# Point mutants of a nanobody designed against CheR

The target was the chemotaxis protein methyltransferase CheR from Gemmataceae.

Target sequence: MTLVTVHTRPRVLCVDDNHDVADSAADLLDLHGFETRVCYDGQTALTLVVNFAPDICLIDLNMPGMDGDQVAAQLRDVGRPVVLVAVTAASDDRARRRIAAAGFDLHLVKPVDPRQLPTILTSIWPKMSEDAPGS

Starting nanobody, numbered sequentially rather than by an antibody scheme: QLQLVESGGGLVQAGGSLRLSCTASGSVADMGWFRQGPGKEREFVAYIILSSGSTFYADSVKGRFTISRDNAKNTLYLQMNSLKSEDTAVYYCAATTEYGGVYRNVWGKGTRVTVSS

Predicted structure:
């Protein structure tokens, strides 16, 4: 029997160097049944992935000094399923290829209406369960 | 829910050719191929942006592999020529769906390619 645990409140790590954006996203998600943590740089994100153990990482790839490909690779190495969500201003051919190649599960193109975040993340959260209820 | 059905894998001699196919069950924005060799991480092979027709290839396969699409059949192809032992891998089809500025990646189950000397 597997030991896979499905959290009733999905844990979301919000990563954005813009404090207002990160905090606002986390606050809104918290109001809608998600447990959240915020951070403002990639190094802190790597620490929180271990300590907070998020189900979903929402990562702004426009942060200074952030190599999104390298961060995504390290986040995938944590030994448990984590849904990686990229947030970018760019939607051109190069950005779309790069984000797909880096292994992100979801790519949100700015501007993102924060009121849509709970719906978007809920749509991908149940996919972490191996044996979805038969319905 | 979008499904990707792959075919065309098999055993082939070095220097030979194979063509992989991937049929998507619904509308997609982008499609591509990735592979995972023995003891290696999954790596990018080729990608196509359907709206622009732009194609991209990993350096290790340029000149030997060609990605193409049959729009009428909603099918992606990967023509692999001049195969080498290092091309041995499970090849995965990938597709991206788009709804309202949200791009979601979906993966196929993979098809095995074995290149023998």
């Amino acid at each position: 029997m597997t030991l896979v645990t499905v959290h009733t409140r999905p844990r979301v790590l919000c990563v954005d160097d813009n404090h207002d954006v990160a905090d606002s996203a986390a606050d809104l998600l918290d109001l809608h049944g998600f447990e959240t943590r915020v951070c403002y740089d990639g190094q802190t994100a790597l620490t929180l992935v271990v300590n907070f153990a998020p189900d979903i990482c929402l990562i702004d790839l426009n942060m200074p000094g952030m190599d999104g490909d390298q961060v995504a690779a390290q986040l995938r190495d944590v030994g448990r399923p984590v849904v990686l969500v990229a947030v970018t201003a760019a939607s051109d051919d190069r950005a779309r290829r790069r984000i797909a190649a880096a292994g992100f599960d979801l790519h949100l193109v700015k501007p993102v209406d924060p009121r849509q975040l709970p719906t978007i993340l809920t749509s991908i959260w149940p996919k972490m369960s191996e044996d979805a209820p038969g319905s | 829910q979008l499904q990707l059905v792959e075919s065309g894998g098999g055993l082939v001699q070095a220097g030979g050719s194979l063509r992989l196919s991937c049929t998507a069950s619904g509308s997609v924005a982008d499609m591509g191929w990735f592979r995972q060799g023995p003891g290696k991480e999954r790596e990018f092979v080729a990608y196509i942006i359907l709206s622009s027709g732009s194609t991209f290839y990993a350096d290790s396969v340029k000149g030997r592999f060609t990605i193409s699409r049959d729009n009428a059949k909603n099918t992606l192809y990967l023509q692999m020529n001049s195969l080498k032992s290092e091309d041995t891998a499970v090849y995965y089809c990938a597709a991206t769906t788009e709804y309202g500025g949200v791009y979601r990646n979906v993966w196929g189950k993979g098809t095995r390619v074995t290149v023998s000397s």

All structures and binding effects described here are computed predictions, not experimental findings.

## CDR3 and CDR1 at the target strands and R96

V102I, in CDR3, was predicted to be about neutral for binding. Valine rested on the target strand residues L106 and L108, and isoleucine kept these contacts while also reaching I120. The extra methyl group appeared to fit without clear benefit, and the starting design remained the parent sequence.

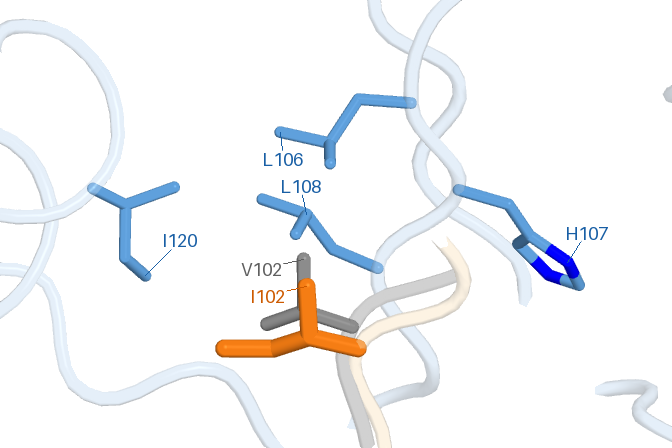
V102I, with the old side chain in gray, the new one in orange and target residues L106, H107, L108 and I120 in blue. Throughout, dashed lines are the polar contacts of just the one model drawn; the discussion ignores those that don't recur across predictions.

For D30W, in CDR1, the predicted outcome was a large loss of affinity. Aspartate formed a salt bridge with R96 on a target helix, which the bulky, uncharged tryptophan could not reproduce. The mutant had no reliable bound pose.

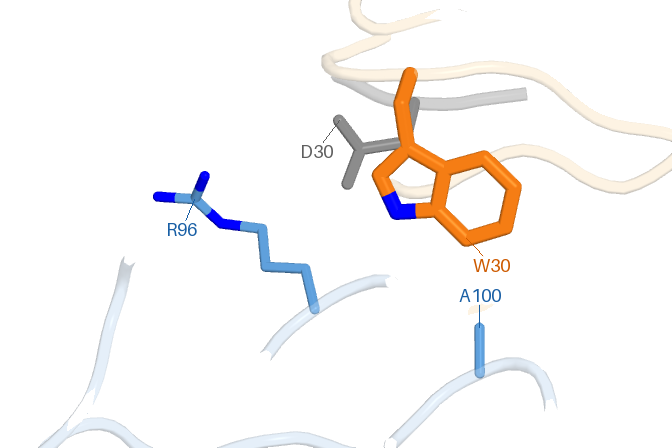
D30W beside target R96 and A100.

Between the parent sequence and the CDR3 mutant Y103V, the parent was the better predicted binder. Y103 lay against target R96, H107 and V109 and shared a backbone hydrogen bond with H107. The mutant could not be placed with confidence, but a short, branched side chain probably could not span this surface.

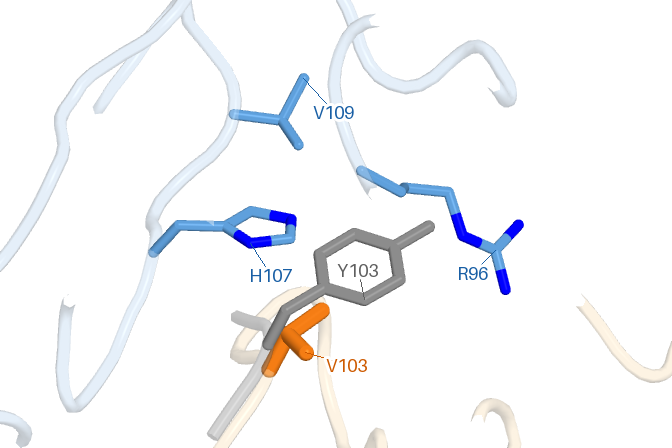
Y103V with target R96, H107 and V109.

## CDR2 at the D93 helix

The CDR2 mutant S54N was predicted to bind more strongly than the parent sequence. Serine hydrogen-bonded to target D93, and asparagine retained that bond while also packing against the residue. The larger polar side chain may have fitted more closely, and S54N was carried forward.

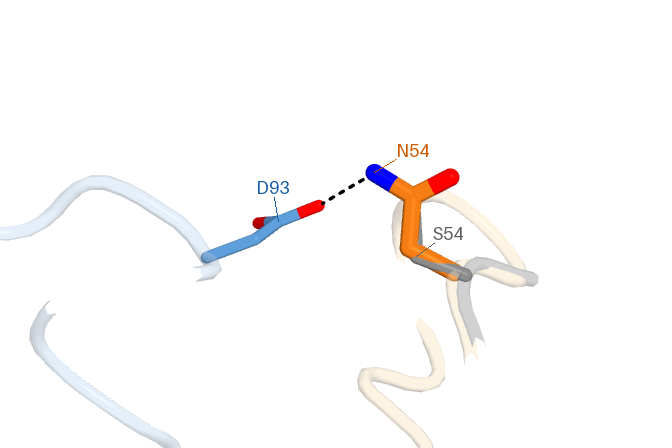
S54N next to target D93.

F56N, at the end of CDR2, was strongly detrimental to predicted binding. The phenyl ring covered target D93, R94 and R97, whereas the mutant gave no dependable complex. A small amide was probably a poor substitute for a broad, flat face against these side chains.

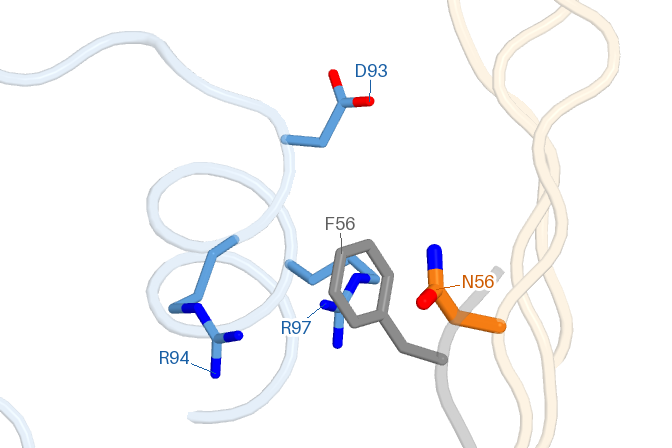
F56N facing target D93, R94 and R97.

The computed result for I49V, also in CDR2, was a gain of affinity. Isoleucine touched target D93 and R96, while valine, shorter by a methyl group, touched only D93. The contacts did not explain the gain. I49V joined S54N in the parent sequence.

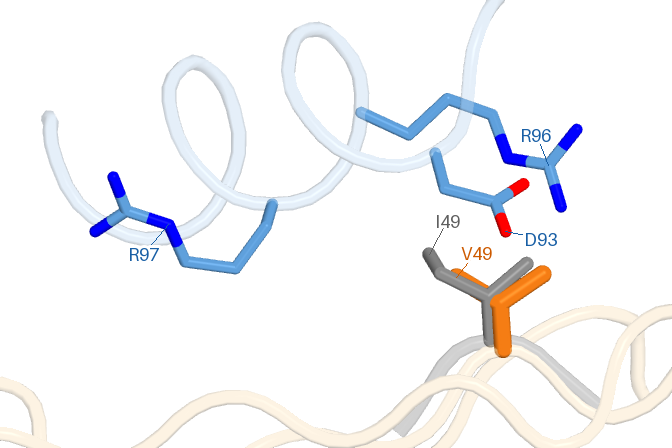
I49V near target D93, R96 and R97.

In a comparison of F56Y with the new parent sequence, the prediction favored the parent. Tyrosine added a hydrogen bond to target D93 and still lay against D93 and R97, but no longer met R94. Binder S52 also lost its hydrogen bond to D93, and binder R104 lost contact with target I124. The added hydroxyl may have displaced an existing partner of D93.

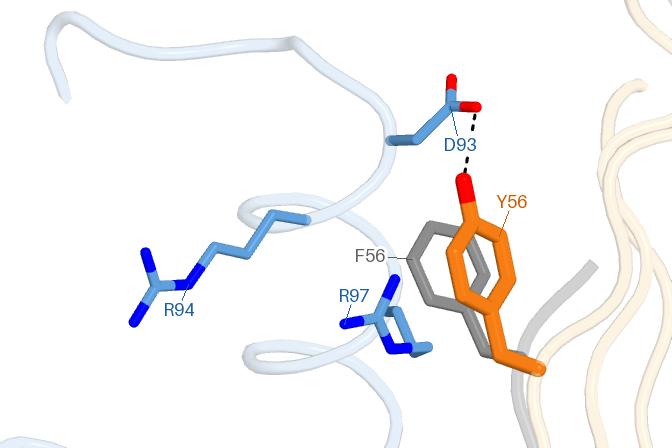
F56Y with target D93, R94 and R97.

## CDR3 at L106 and I124

The R104L mutant was modelled as a far weaker binder than the parent sequence. This CDR3 arginine lay across target L106, on a strand, and I124, on a helix. Although leucine is chemically suited to such neighbors, it yielded no reliable pose, suggesting that hydrophobicity alone was insufficient.

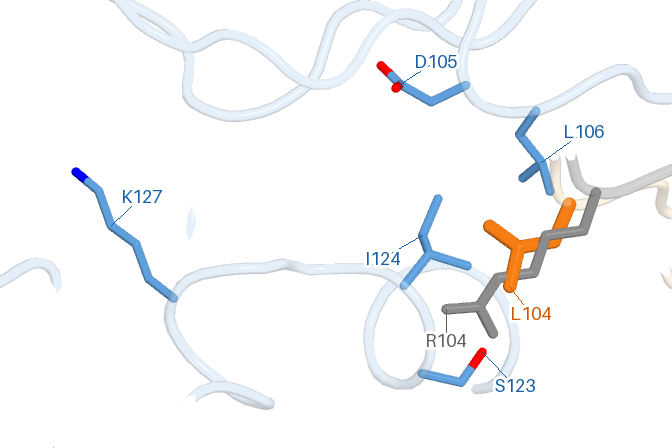
R104L among target D105, L106, I124 and K127.

In terms of predicted binding, R104S was highly unfavorable. Serine only grazed target D105 and L106 and did not reach I124, and binder F44 lost its contact with target A101. The small side chain apparently could not replace the packing supplied by arginine.

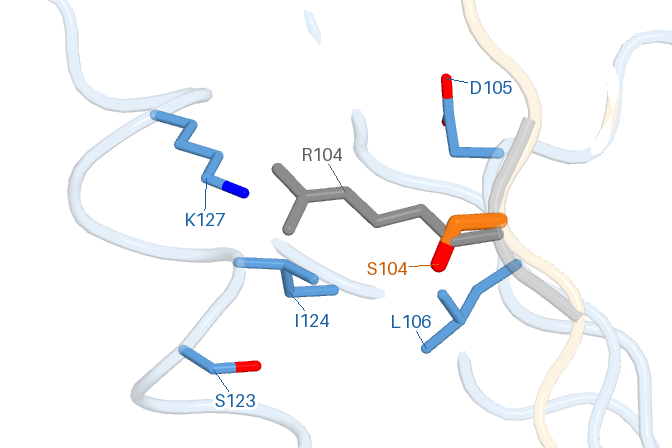
R104S with target D105, L106, I124 and K127.

For R104M, the expected outcome was a large drop in affinity. Methionine offered a long, flexible chain in place of the arginine on target L106 and I124, yet no convincing complex emerged. Taken together, the leucine, serine and methionine mutants suggested a need for arginine's charged tip as well as its reach.

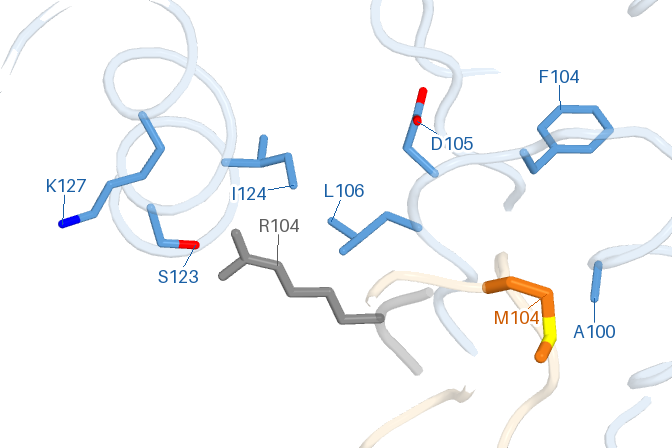
R104M laid onto the parent's pose, near target D105, L106, I124 and K127.

## Positions around target R96

When D30W was tested against the parent sequence containing S54N and I49V, the parent was by far the better predicted binder. The mutation again removed the salt bridge to target R96 and left the pose uncertain. The CDR2 changes evidently did not compensate.

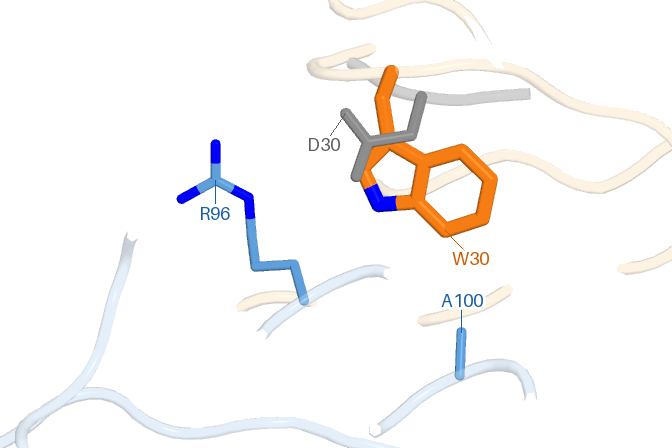
D30W near target R96 and A100.

The Y47H mutant, altered at the start of CDR2, was predicted to bind much more weakly than the parent sequence. Tyrosine rested on R96, R97 and A100 of the target helix. The smaller, more polar imidazole may have covered this patch poorly, although no trustworthy pose was available to confirm it.

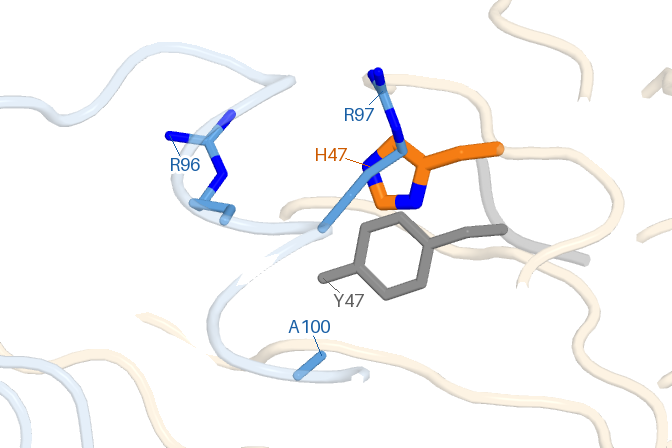
Y47H facing target R96, R97 and A100.

D30E was severely detrimental to modelled binding. Glutamate preserved the negative charge that paired with target R96, but the mutant could not be positioned reliably. Along with the tryptophan result, this suggested that the salt bridge depended on aspartate's short length as well as its charge.

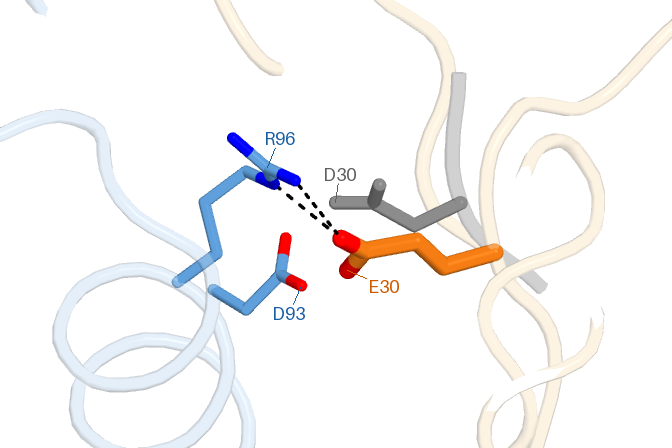
D30E beside target D93 and R96.

The prediction for Y103T was a large loss of affinity. The ring that had spanned target R96, H107 and V109 was removed, and the binding mode became uncertain. Threonine, like valine, is short and branched, so both results pointed to a need for the larger aromatic surface.

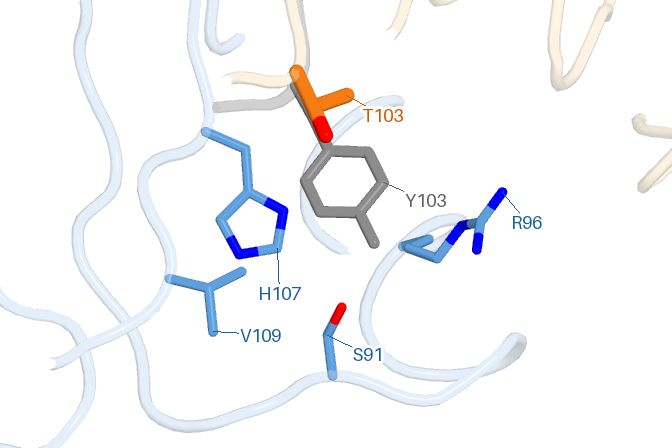
Y103T with target S91, R96, H107 and V109.

Of the parent sequence and the CDR1 mutant A29N, the parent was expected to bind far better. Alanine only brushed target R96, and asparagine made no persistent target contact. Elsewhere, binder N105 gained contact with target A100, but binder F44 parted from A101 and binder S52 lost its hydrogen bond to D93. The effect was probably indirect, perhaps through a change in loop shape.

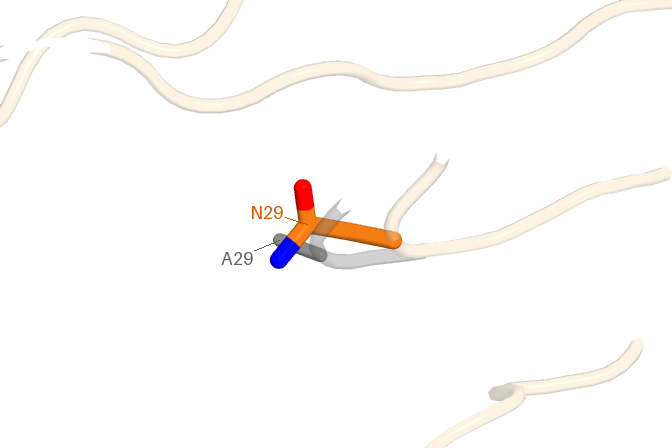
A29N, with no target residue close enough to be drawn.

## The D105 loop and the adjacent helix

The CDR3 mutant N105M was a stronger predicted binder than the parent sequence. Asparagine hydrogen-bonded to the backbone of target F104. Methionine gave up that bond, kept both the packing and the backbone hydrogen bond with target D105, and reached A100. The added nonpolar contact plausibly outweighed the lost polar one, and N105M was carried forward.

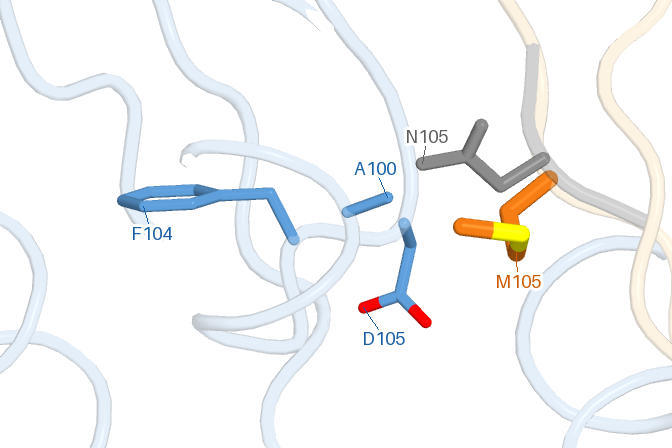
N105M among target A100, F104 and D105.

Introduced into this updated parent sequence, D30W was highly detrimental to predicted binding. With the salt bridge to target R96 gone, the mutant again lacked a well-defined pose. The new CDR3 packing did not appear to offset the loss.

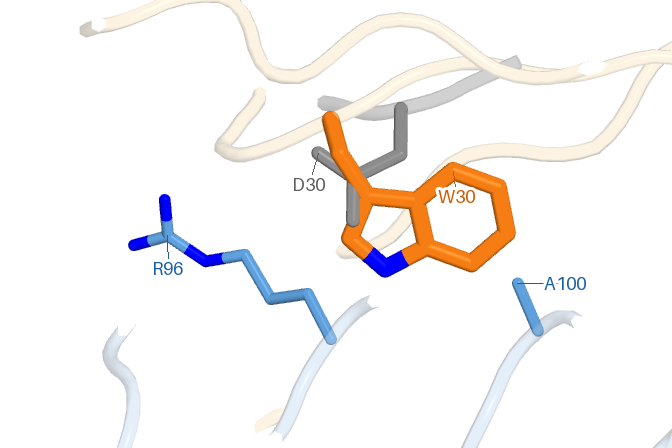
D30W with target R96 and A100.

For F56N in the same parent sequence, the computed outcome was a large fall in affinity. Removing the ring from target D93, R94 and R97 left no reliable complex, as before, suggesting that it still mattered after I49V and N105M.

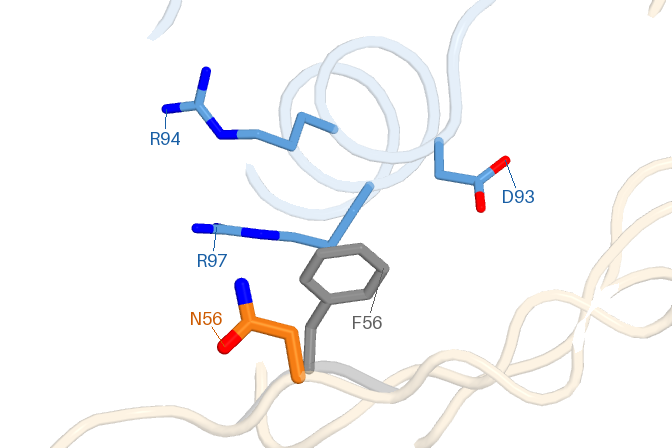
F56N laid onto the parent's pose, beside target D93, R94 and R97.

## The whole interface

The best design carried I49V, S54N and N105M. It was predicted to bind far better than the starting nanobody, and its interface was modelled with confidence.

Final sequence: QLQLVESGGGLVQAGGSLRLSCTASGSVADMGWFRQGPGKEREFVAYIVLSSGNTFYADSVKGRFTISRDNAKNTLYLQMNSLKSEDTAVYYCAATTEYGGVYRMVWGKGTRVTVSS

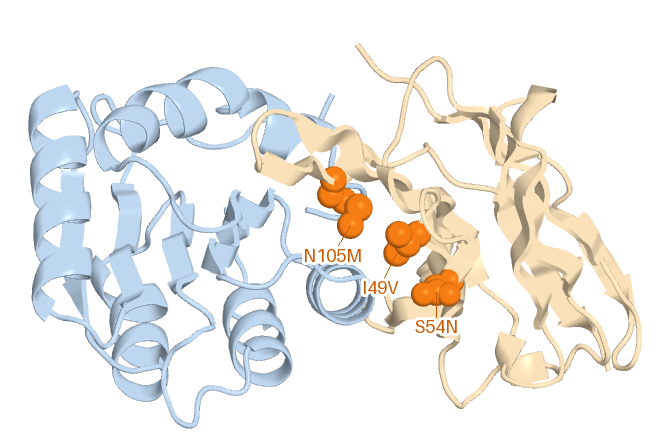
The final complex, with the target in pale blue, the binder in pale orange and the side chains that differ from the start as orange spheres.

Along the target helix from D93 to A101, the predictions favored aromatic packing combined with closely fitted polar groups. Binder Y47 and F56 covered the arginine-rich face, supported by F34 and F44, which were not varied. Aspartate at binder position 30 paired with target R96, while S52 and N54 hydrogen-bonded to target D93. Asparagine was preferred to serine at position 54, and valine to isoleucine at 49.

Along target D105 to V109, the modelled interface used backbone hydrogen bonds from binder G101, Y103 and M105. The favored side chains were valine or isoleucine at 102, tyrosine at 103, arginine at 104 and methionine at 105. In the final complex, R104 also formed a salt bridge with target D131, consistent with a role for its charge.

The predictions disfavored smaller replacements for the aromatic residues at binder positions 47, 56 and 103, uncharged replacements for R104, tryptophan at 30 and asparagine at 29. Even the conservative mutations D30E and F56Y lowered predicted affinity, so matching the class of a side chain was not enough at those positions.